Design review: a minibinder against bacterial dTTP/UTP pyrophosphatase

The starting design is a helical minibinder of 90 residues that lays its second and third helices against a bacterial dTTP/UTP pyrophosphatase. Every structure described here, and every gain, loss or tie, is computed rather than measured.

Target sequence: MTIILASNSPRRQELLARITSDFVVIPSGAKEVEAGPARDRVLLSSRAKAHAVAQPRVEDIVLGADTVVVLDEHVLGKPVSRNDAADMLRLLSGRAHSVLTGVTLWDAARDIERSACVETTVRFRAMTEEEIDWYLDGDEYSDKAGAYGIQGRAAVFIESITGEYTNVMGLPLCELGRLLREMGVIF

Starting design: NEPRIDEAEFRRELEAAYERFVATAPKPTEHRLFTYIQIQAQLVITAKVKELGISEESANEQSRELMARADELAEEFREDLQRVIAERAQ

Computed backbone of the complex, before any changes:
């Protein structure tokens, strides 16, 4: 049984590799679900990505995932510009926010599906405009919800984390491992 | 006062989505039908929220209402799908 990772994210590829080397990457091409409550959005987006993989092999399980950053019930997507990224970081500065990831495993041959939504709380210390500019001068912000990535320079701003650390990177390995066992995958 | 997604138009969009599902799905099952309709419903909502400039708070409220409607429609479509599958088996 091989896992199909329906994601181009290098971070998700690296994370899944911590569980198993028996997977292939097939980008889904699914359209983004960008409306509705955050929990429902990430769950349905993860399902859409998994189901968009064409003609999965009989024994394969498809893994879809979607991650958003939520502040005061507002979803912060990927920034569309440097200015948008700066505005997102100003909103996150000195506050706690939630990172929500929807994860879906789909056995297409048997049409069996398992999904979960995982929440991790991240607190930023207050950031100065100079510190925000310093971060945005790097190349870490452009493809990430909330305009930051936990693995790099943003570590200097992160005061605390409650919940799964890997969830903030885009794939909650603790819950994923649980779901894989429910699907009968040995790792 | 605030813009709202027209429910009759939403229903028509989902009826069209069901027709595409029947025409293109290689292995139409109830689970695949429900999943497809849920995804299409949210894509319609996403497009309408952008088109009408609906606020995030209102979009969340309307999405909950419309997704419940989509589930009801998917159940209606399920009954039709059973007929389609039976006809194709002949």
């Amino acid at each position: 049984m091989t896992i199909i990772l329906a994601s181009n994210s290098p971070r998700r590829q690296e994370l899944l590799a911590r569980i198993t080397s028996d997977f292939v990457v097939i980008p889904s091409g699914a359209k983004e679900v960008e409306a509705g409550p955050a929990r429902d959005r990430v769950l349905l987006s993860s399902r859409a990505k998994a189901h968009a993989v064409a003609q999965p092999r009989v024994e394969d399980i498809v893994l879809g995932a979607d991650t958003v950053v939520v502040l005061d019930e507002h979803v912060l997507g990927k920034p569309v510009s440097r200015n948008d990224a700066a505005d997102m970081l100003r909103l996150l500065s000195g506050r706690a926010h939630s990172v929500l990831t929807g994860v879906t495993l789909w056995d297409a041959a048997r049409d069996i599906e398992r999904s979960a939504c995982v929440e991790t709380t991240v607190r930023f210390r207050a950031m100065t405009e100079e510190e925000i500019d310093w971060y945005l001068d790097g190349d870490e912000y452009s493809d990430k919800a909330g305009a930051y990535g936990i693995q790099g320079r943003a570590a200097v701003f992160i005061e605390s984390i409650t919940g799964e650390y890997t969830n903030v990177m885009g794939l909650p390995l603790c819950e994923l491992g649980r779901l894989l066992r429910e699907m009968g995958v040995i790792f | 006062n605030e813009p709202r997604i027209d429910e009759a138009e939403f229903r028509r969009e989902l009826e069209a989505a069901y027709e595409r599902f029947v025409a293109t799905a290689p292995k139409p099952t109830e689970h695949r039908l429900f999943t497809y309709i849920q995804i299409q419903a949210q894509l319609v909502i996403t497009a309408k929220v952008k088109e009408l400039g609906i606020s995030e708070e209102s979009a969340n409220e309307q999405s909950r209402e419309l997704m419940a409607r989509a589930d009801e429609l998917a159940e209606e479509f399920r009954e039709d799908l059973q007929r389609v599958i039976a006809e194709r088996a002949q």

At one end of the interface, binder T29, in the loop before helix 2, hydrogen-bonds to target D111, while binder H31 and R32 bond to target E113 and the backbone of A108, respectively. Along helix 2, binder T35 and Q38 hydrogen-bond to target R47, and binder I39 rests on L44 and A48 of the same target helix. Binder Q42, L43, T46 and K50 then follow the target loop that runs from K31 to P37. From helix 3, binder N60 and R64 cover the end of that loop, and binder E56 reaches a target strand at H74 and V75.

The first mutant carries L43->M in helix 2, and in silico its affinity falls far below that of the starting design. The leucine lies against target K31, whereas with methionine the binder has no reliable placement on the target. A branched side chain may fit here better than a flexible one of similar greasiness, though that single contact hardly explains so large a loss.

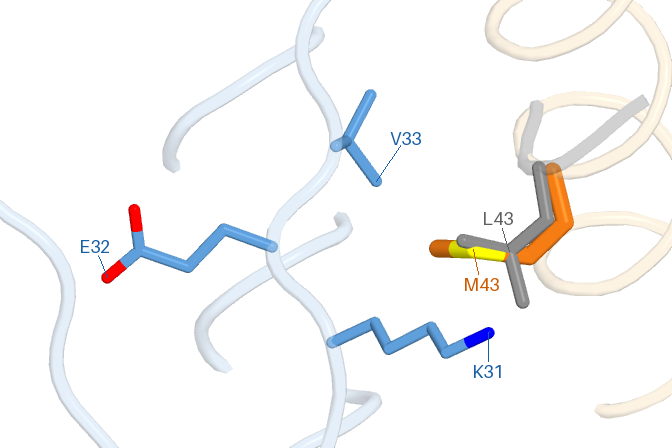
Binder L43->M near target K31, E32 and V33, with the old side chain in gray, the new one in orange and target residues in blue. Each close-up shows one of several predicted models, with close polar atoms joined by dashes; the text counts only contacts that most of the models share.

After S63->F in helix 3, the binder is predicted to hold the target more tightly than the starting design does. Serine only grazes target G36 and P37, while the phenylalanine ring covers A35, G36, P37 and D40. Glycine and proline offer a surface that suits a flat ring, which probably outweighs the packing lost between binder N60 and target G36 and between binder R64 and target P37. This mutant becomes the current lead.

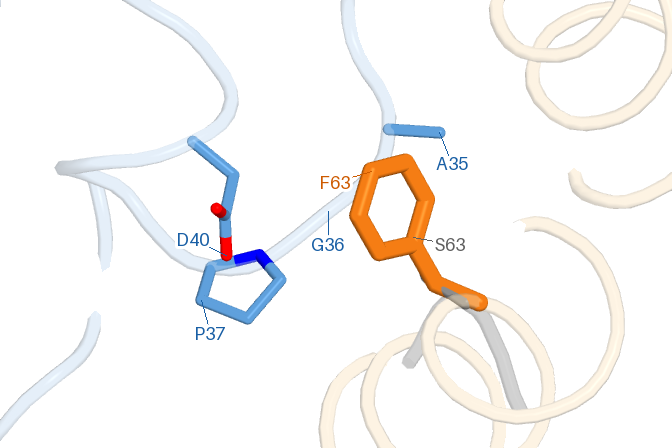
Binder S63->F with target A35, G36, P37 and D40.

Introduced together into helix 3, E56->P and R64->H are a large predicted setback for binding. In the current lead, binder E56 hydrogen-bonds to target H74 and rests against it, while binder R64 only brushes target P37. The mutant's binding mode is uncertain. Proline removes the carboxylate and may disturb the helix, but its effect cannot be separated from the histidine's.

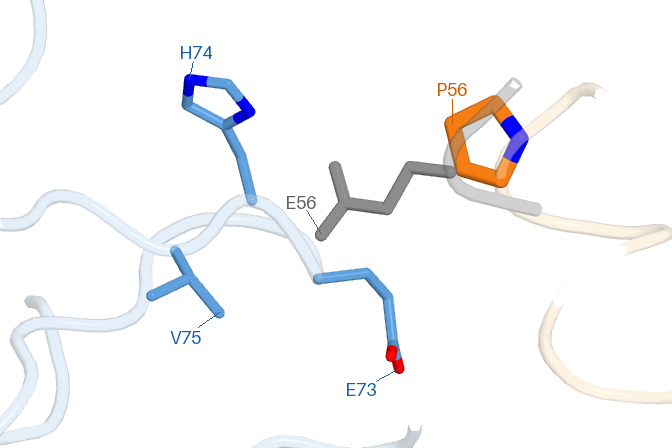
Binder E56->P with target E73, H74 and V75.

The helix 2 pair R32->Y and L43->G is likely a major setback relative to the current lead. Binder R32 bonds to the backbone of target A108 and lies against D111, binder L43 touches target K31, and no dependable complex emerges once both are replaced. Tyrosine lacks arginine's charge beside an acidic residue, and glycine can loosen a helix, so either could contribute.

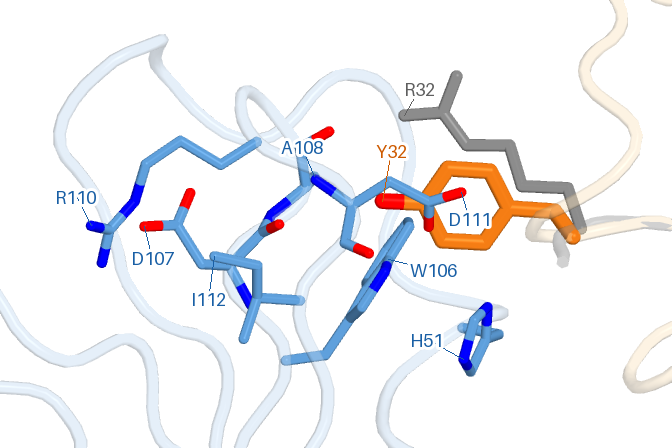
Binder R32->Y, overlaid on the earlier design's pose, near target W106, A108 and D111.

The expected effect on affinity of N60->S with M67->Y, both in helix 3, is strongly detrimental. In the current lead, binder N60 sits against target P37 and binder M67 just reaches target L44. Serine may be too short for the first spot, or tyrosine too bulky for the second, but the mutant gives no trustworthy arrangement in which to check either idea.

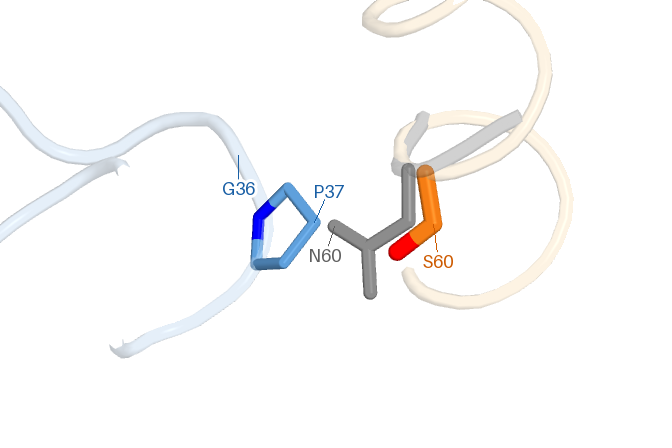
Binder N60->S, overlaid on the earlier design's pose, with target G36 and P37.

With T29->K and T35->D, computed affinity declines steeply relative to the current lead. The substitutions replace two hydrogen-bonding threonines, the loop residue that meets target D111 and the helix 2 residue that meets target R47 and leans on H51. Both new charges look complementary to the old hydrogen-bond partners, yet the binder finds no clear position. Geometry may matter more here, and the aspartate could also be repelled by nearby target E113.

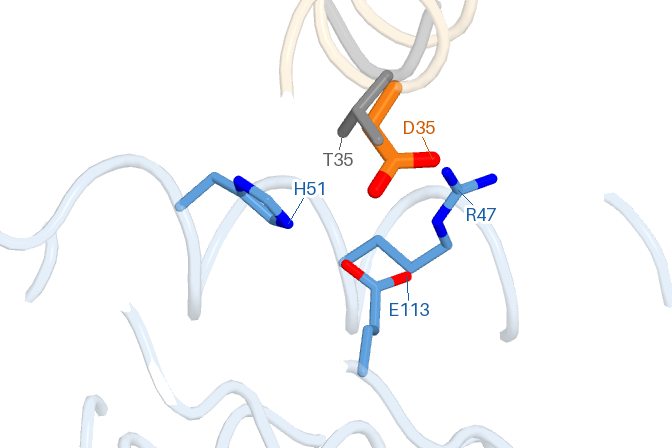
Binder T35->D, overlaid on the earlier design's pose, with target R47, H51 and E113.

After H31->R near the start of helix 2, the modelled binder holds on far more loosely than the current lead does. Histidine lies against target D111 and E113 and hydrogen-bonds to E113, while arginine keeps only the contact with D111. A positive charge might seem ideal for this acidic patch, but the longer side chain appears to fit it poorly in this design.

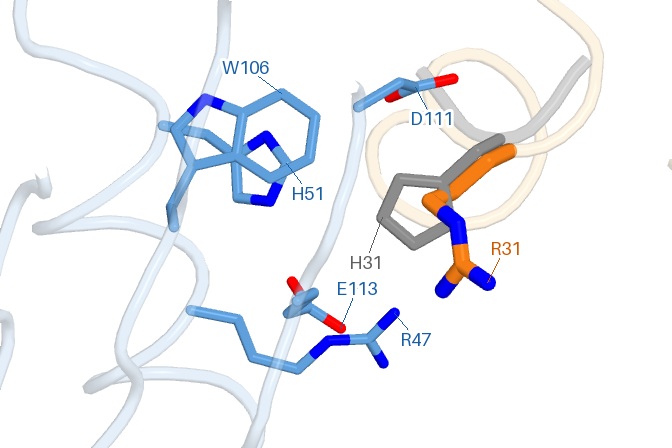
Binder H31->R with target W106, D111 and E113.

Introduced alone into helix 3, E56->L is a severe predicted setback for binding. Leucine cannot reproduce the glutamate's hydrogen bond to target H74, and the mutant has no well-defined bound position. Since leucine is comfortable in a helix, this suggests that the polar contact itself matters, and that backbone strain need not explain the earlier result with proline.

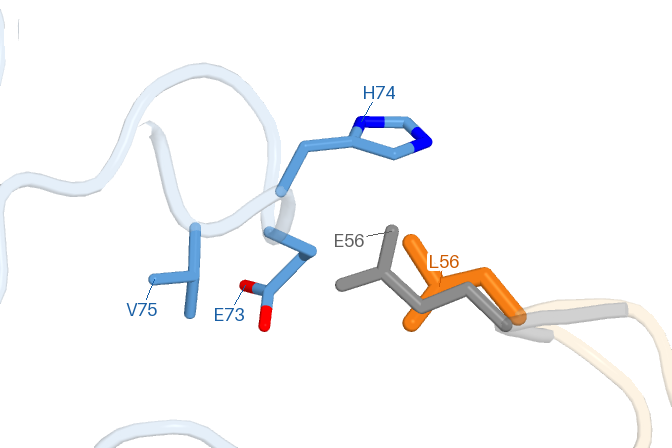
Binder E56->L with target E73, H74 and V75.

Q42->Y with T46->F, in helix 2, is likely a large step back from the current lead. Binder Q42 lies against target V33 and L44 and bonds to the backbone of A35, while binder T46 bonds to the backbone of target E34 and A35. With two aromatic rings there, no convincing complex forms. Crowding against the loop and loss of the threonine hydroxyl are both plausible causes.

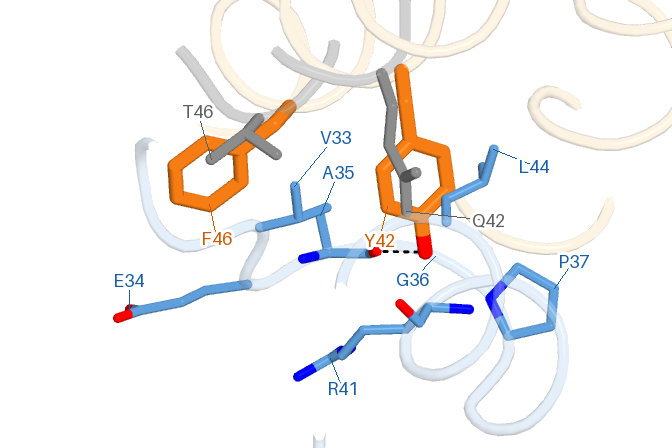
Binder Q42->Y and T46->F with target V33, E34, A35 and L44.

The predicted effect of L43->E on affinity is beneficial. The leucine's contact with target K31 disappears, the glutamate makes no lasting contact of its own, and binder T46 loses its bond to the backbone of target E34, so the contacts do not explain the gain. One possibility is a loose attraction to target K31, which neither methionine nor glycine could offer. The current lead now carries S63->F and L43->E.

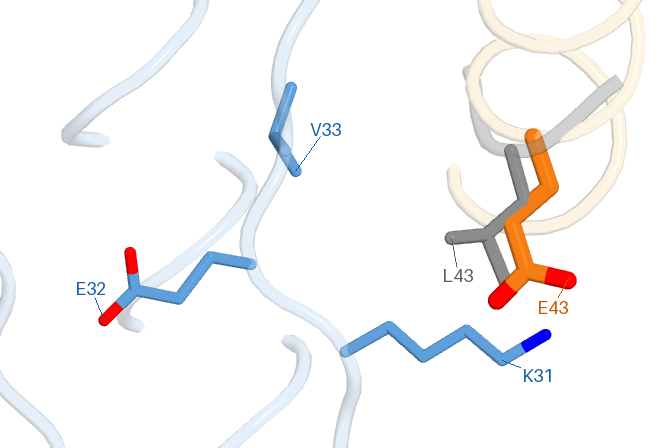
Binder L43->E with target K31, E32 and V33.

The next mutant combines K50->H in helix 2 with N60->G in helix 3, and in silico its affinity drops sharply from the current lead. Binder K50 forms a salt bridge with target E34, and binder N60 covers target G36 and P37. The mutant cannot be placed with confidence. A shorter, mostly neutral histidine and a glycine probably weaken two holds on the same loop, though their shares are unknown.

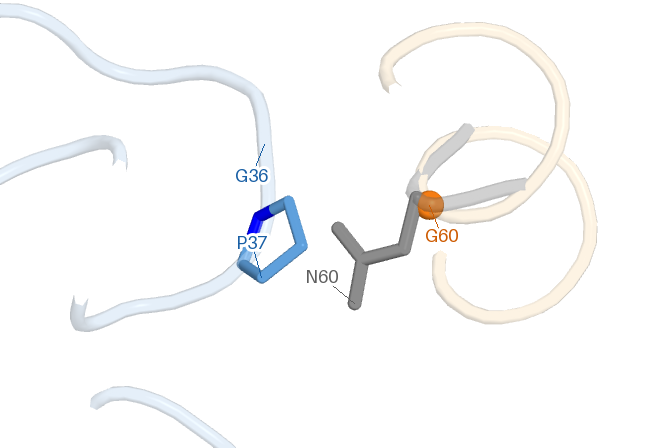
Binder N60->G, overlaid on the earlier design's pose, with target G36 and P37.

After H31->R is repeated, now alongside E43, the binder is expected to grip much more loosely than the current lead. This arginine trades the histidine's hydrogen bond for salt bridges with target D111 and E113 and a bond to the D111 backbone. However, binder R32 loses its bond to target A108, and binder T35 its bond to target R47. Attractive local contacts may come at the expense of how the neighbouring residues sit.

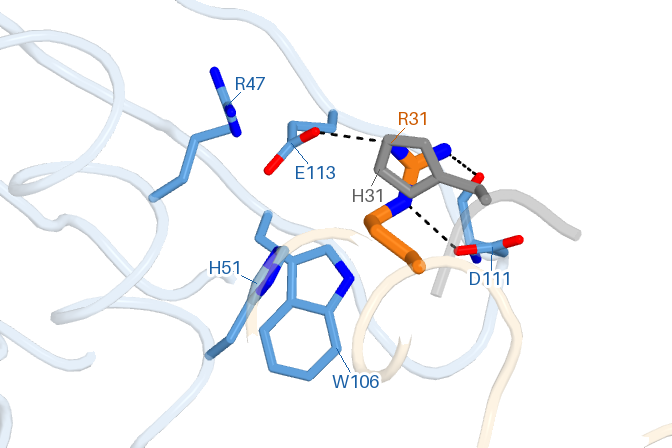
Binder H31->R with target R47, H51, D111 and E113.

Introduced together, A23->E in helix 1 and Q42->G in helix 2 are a large predicted improvement for binding. Binder position 23 has no persistent target contact before or after, and glycine only skims target V33 and L44, where glutamine was packed. The gains appear elsewhere: binder V49 settles on target A35, binder T46 regains its bond to the target E34 backbone, and binder T29 rests against target D111. Removing bulk may let helix 2 seat better, which would fit the loss seen with the Y42 pair, but neither substitution is tested alone. Both join the current lead.

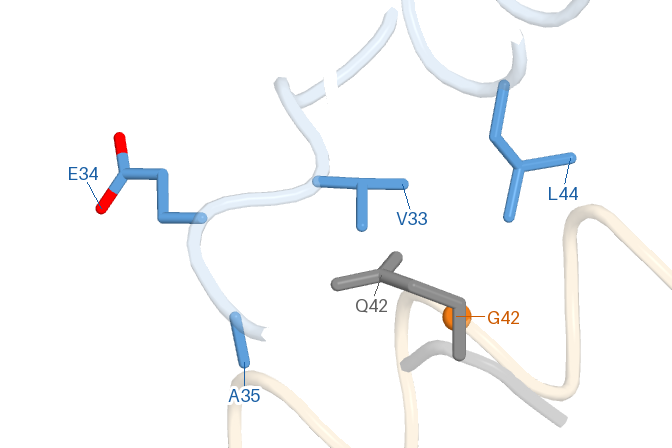
Binder Q42->G with target V33, E34, A35 and L44.

T35->E with V49->L, both in helix 2, is likely a major setback. The glutamate still touches target H51 but gives up the bond to target R47 and sits close to the like charge of target E113. Leucine makes less contact with target A35 than valine does. Binder T46 and F63 gain some packing on the loop, but T46 loses its bonds to the loop backbone and binder E56 its bond to target V75. Charge repulsion, a displaced helix or both could be responsible.

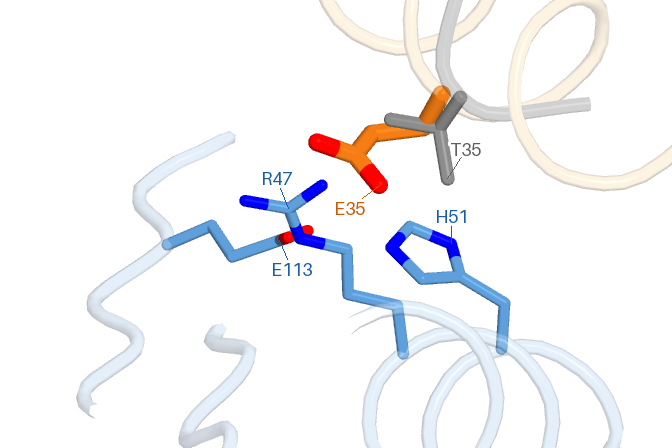
Binder T35->E with target R47, H51 and E113.

For H31->R on the current lead, which now includes E23 and G42, essentially no effect on affinity is expected. Histidine touches target W106, D111 and E113, whereas arginine engages only D111, including its backbone. Binder I39 gains contact with target R47, and binder T29 loses its packing on target D111. The cost of this substitution seems to depend on the rest of the binder, and H31 stays.

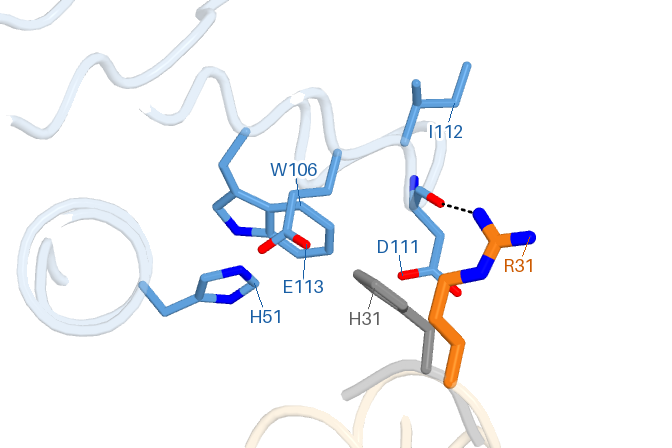
Binder H31->R with target W106, D111, I112 and E113.

In silico, the Q38->E mutant's affinity is on par with the current lead. In the middle of helix 2, a hydrogen bond to target R47 becomes a salt bridge with the same residue. The added attraction may be offset by the cost of stripping water from a charged group. The substitution is not carried forward.

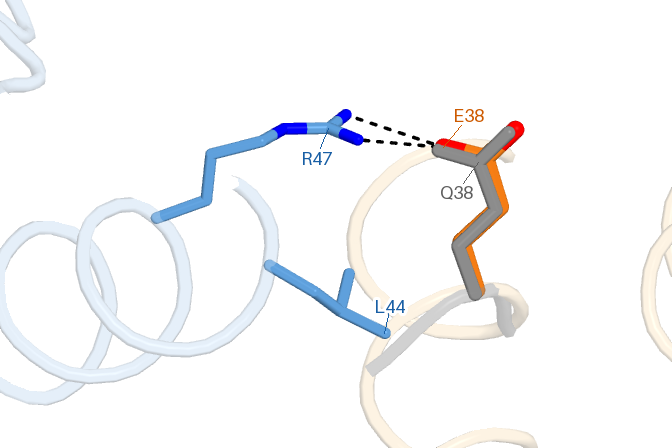
Binder Q38->E with target L44 and R47.

After T35->R, the binder is predicted to hold on about as tightly as the current lead does. Arginine keeps the contact with target H51 and forms a salt bridge with target E113. It also puts a positive charge against target R47, which loses its hydrogen bonds from binder positions 35 and 38. These effects plausibly cancel, and T35 is retained.

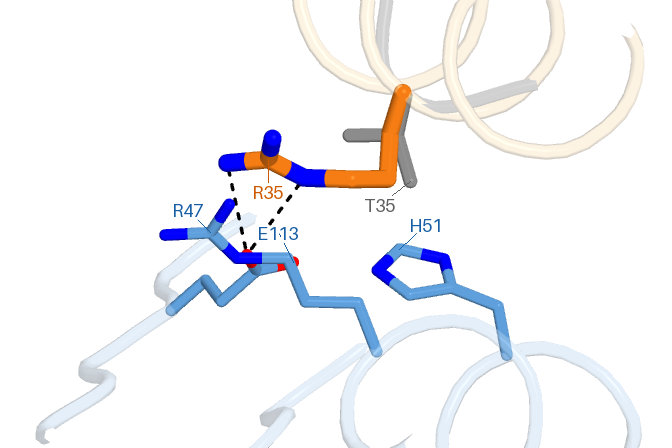
Binder T35->R with target R47, H51 and E113.

Introduced into helix 2, H31->N and I39->M are a predicted setback for binding. Asparagine hydrogen-bonds to target D111 but lacks the histidine's contact with W106 and its bond to E113. Methionine keeps target A48, leaves H51 and reaches K31, V33 and L44. Binder E30 gains a backbone bond to target D111, binder R32 shifts from target A108 to H51, and binder T35 and T46 lose their bonds to target R47 and E34. The new contacts apparently do not repay the old ones, though neither substitution can be singled out.

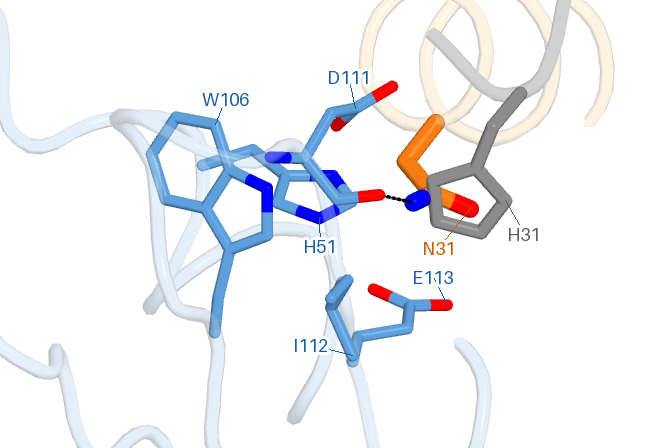
Binder H31->N with target H51, W106, D111 and E113.

The best design overall carries A23->E, Q42->G, L43->E and S63->F. It is predicted to bind far better than the starting design, and its interface is modelled with confidence.

Final design: NEPRIDEAEFRRELEAAYERFVETAPKPTEHRLFTYIQIQAGEVITAKVKELGISEESANEQFRELMARADELAEEFREDLQRVIAERAQ

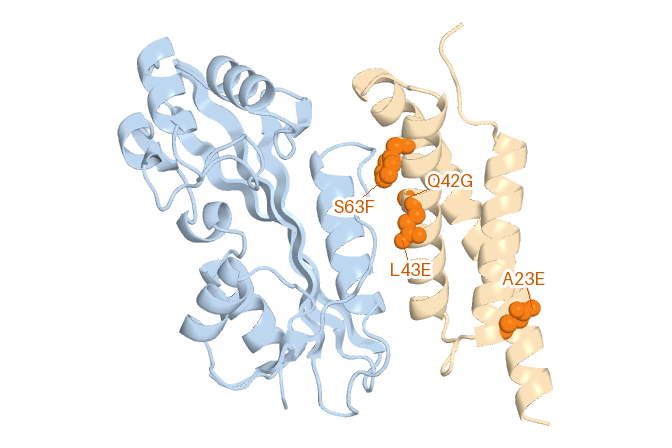
The whole final complex, with the target in pale blue, the binder in pale orange and the side chains that differ from the start as orange spheres.

Against this target, the predictions favor a binder that fits closely along the target loop from E34 to P37. The clearest single gain in packing comes from an aromatic ring at binder position 63, over target G36 and P37. Around it, the preferred design has a hydroxyl at binder position 46 for the loop backbone, a compact valine at 49 for target A35, a lysine at 50 for target E34 and an asparagine at 60. Glutamate is favored over leucine or methionine at binder position 43, and glycine at 42 is favored at least in company with glutamate at 23.

Elsewhere the predictions favor keeping the polar anchors: binder E56 for target H74, binder T29, H31 and R32 for the target patch around W106, A108, D111 and E113, and binder T35 and Q38 for target R47, with binder I39 packed alongside. Glutamate at binder position 38 or arginine at 35 is tolerated without benefit. The substitutions to avoid on direct evidence are leucine at 56, methionine at 43 and arginine at 31, which is neutral at best. Paired substitutions also cast doubt on acids at 35, aromatic rings at 42 and 46, and smaller residues at 60. An added salt bridge alone brings no predicted gain in these mutants, so a new contact is best judged by whether the surrounding hydrogen bonds and packing survive it.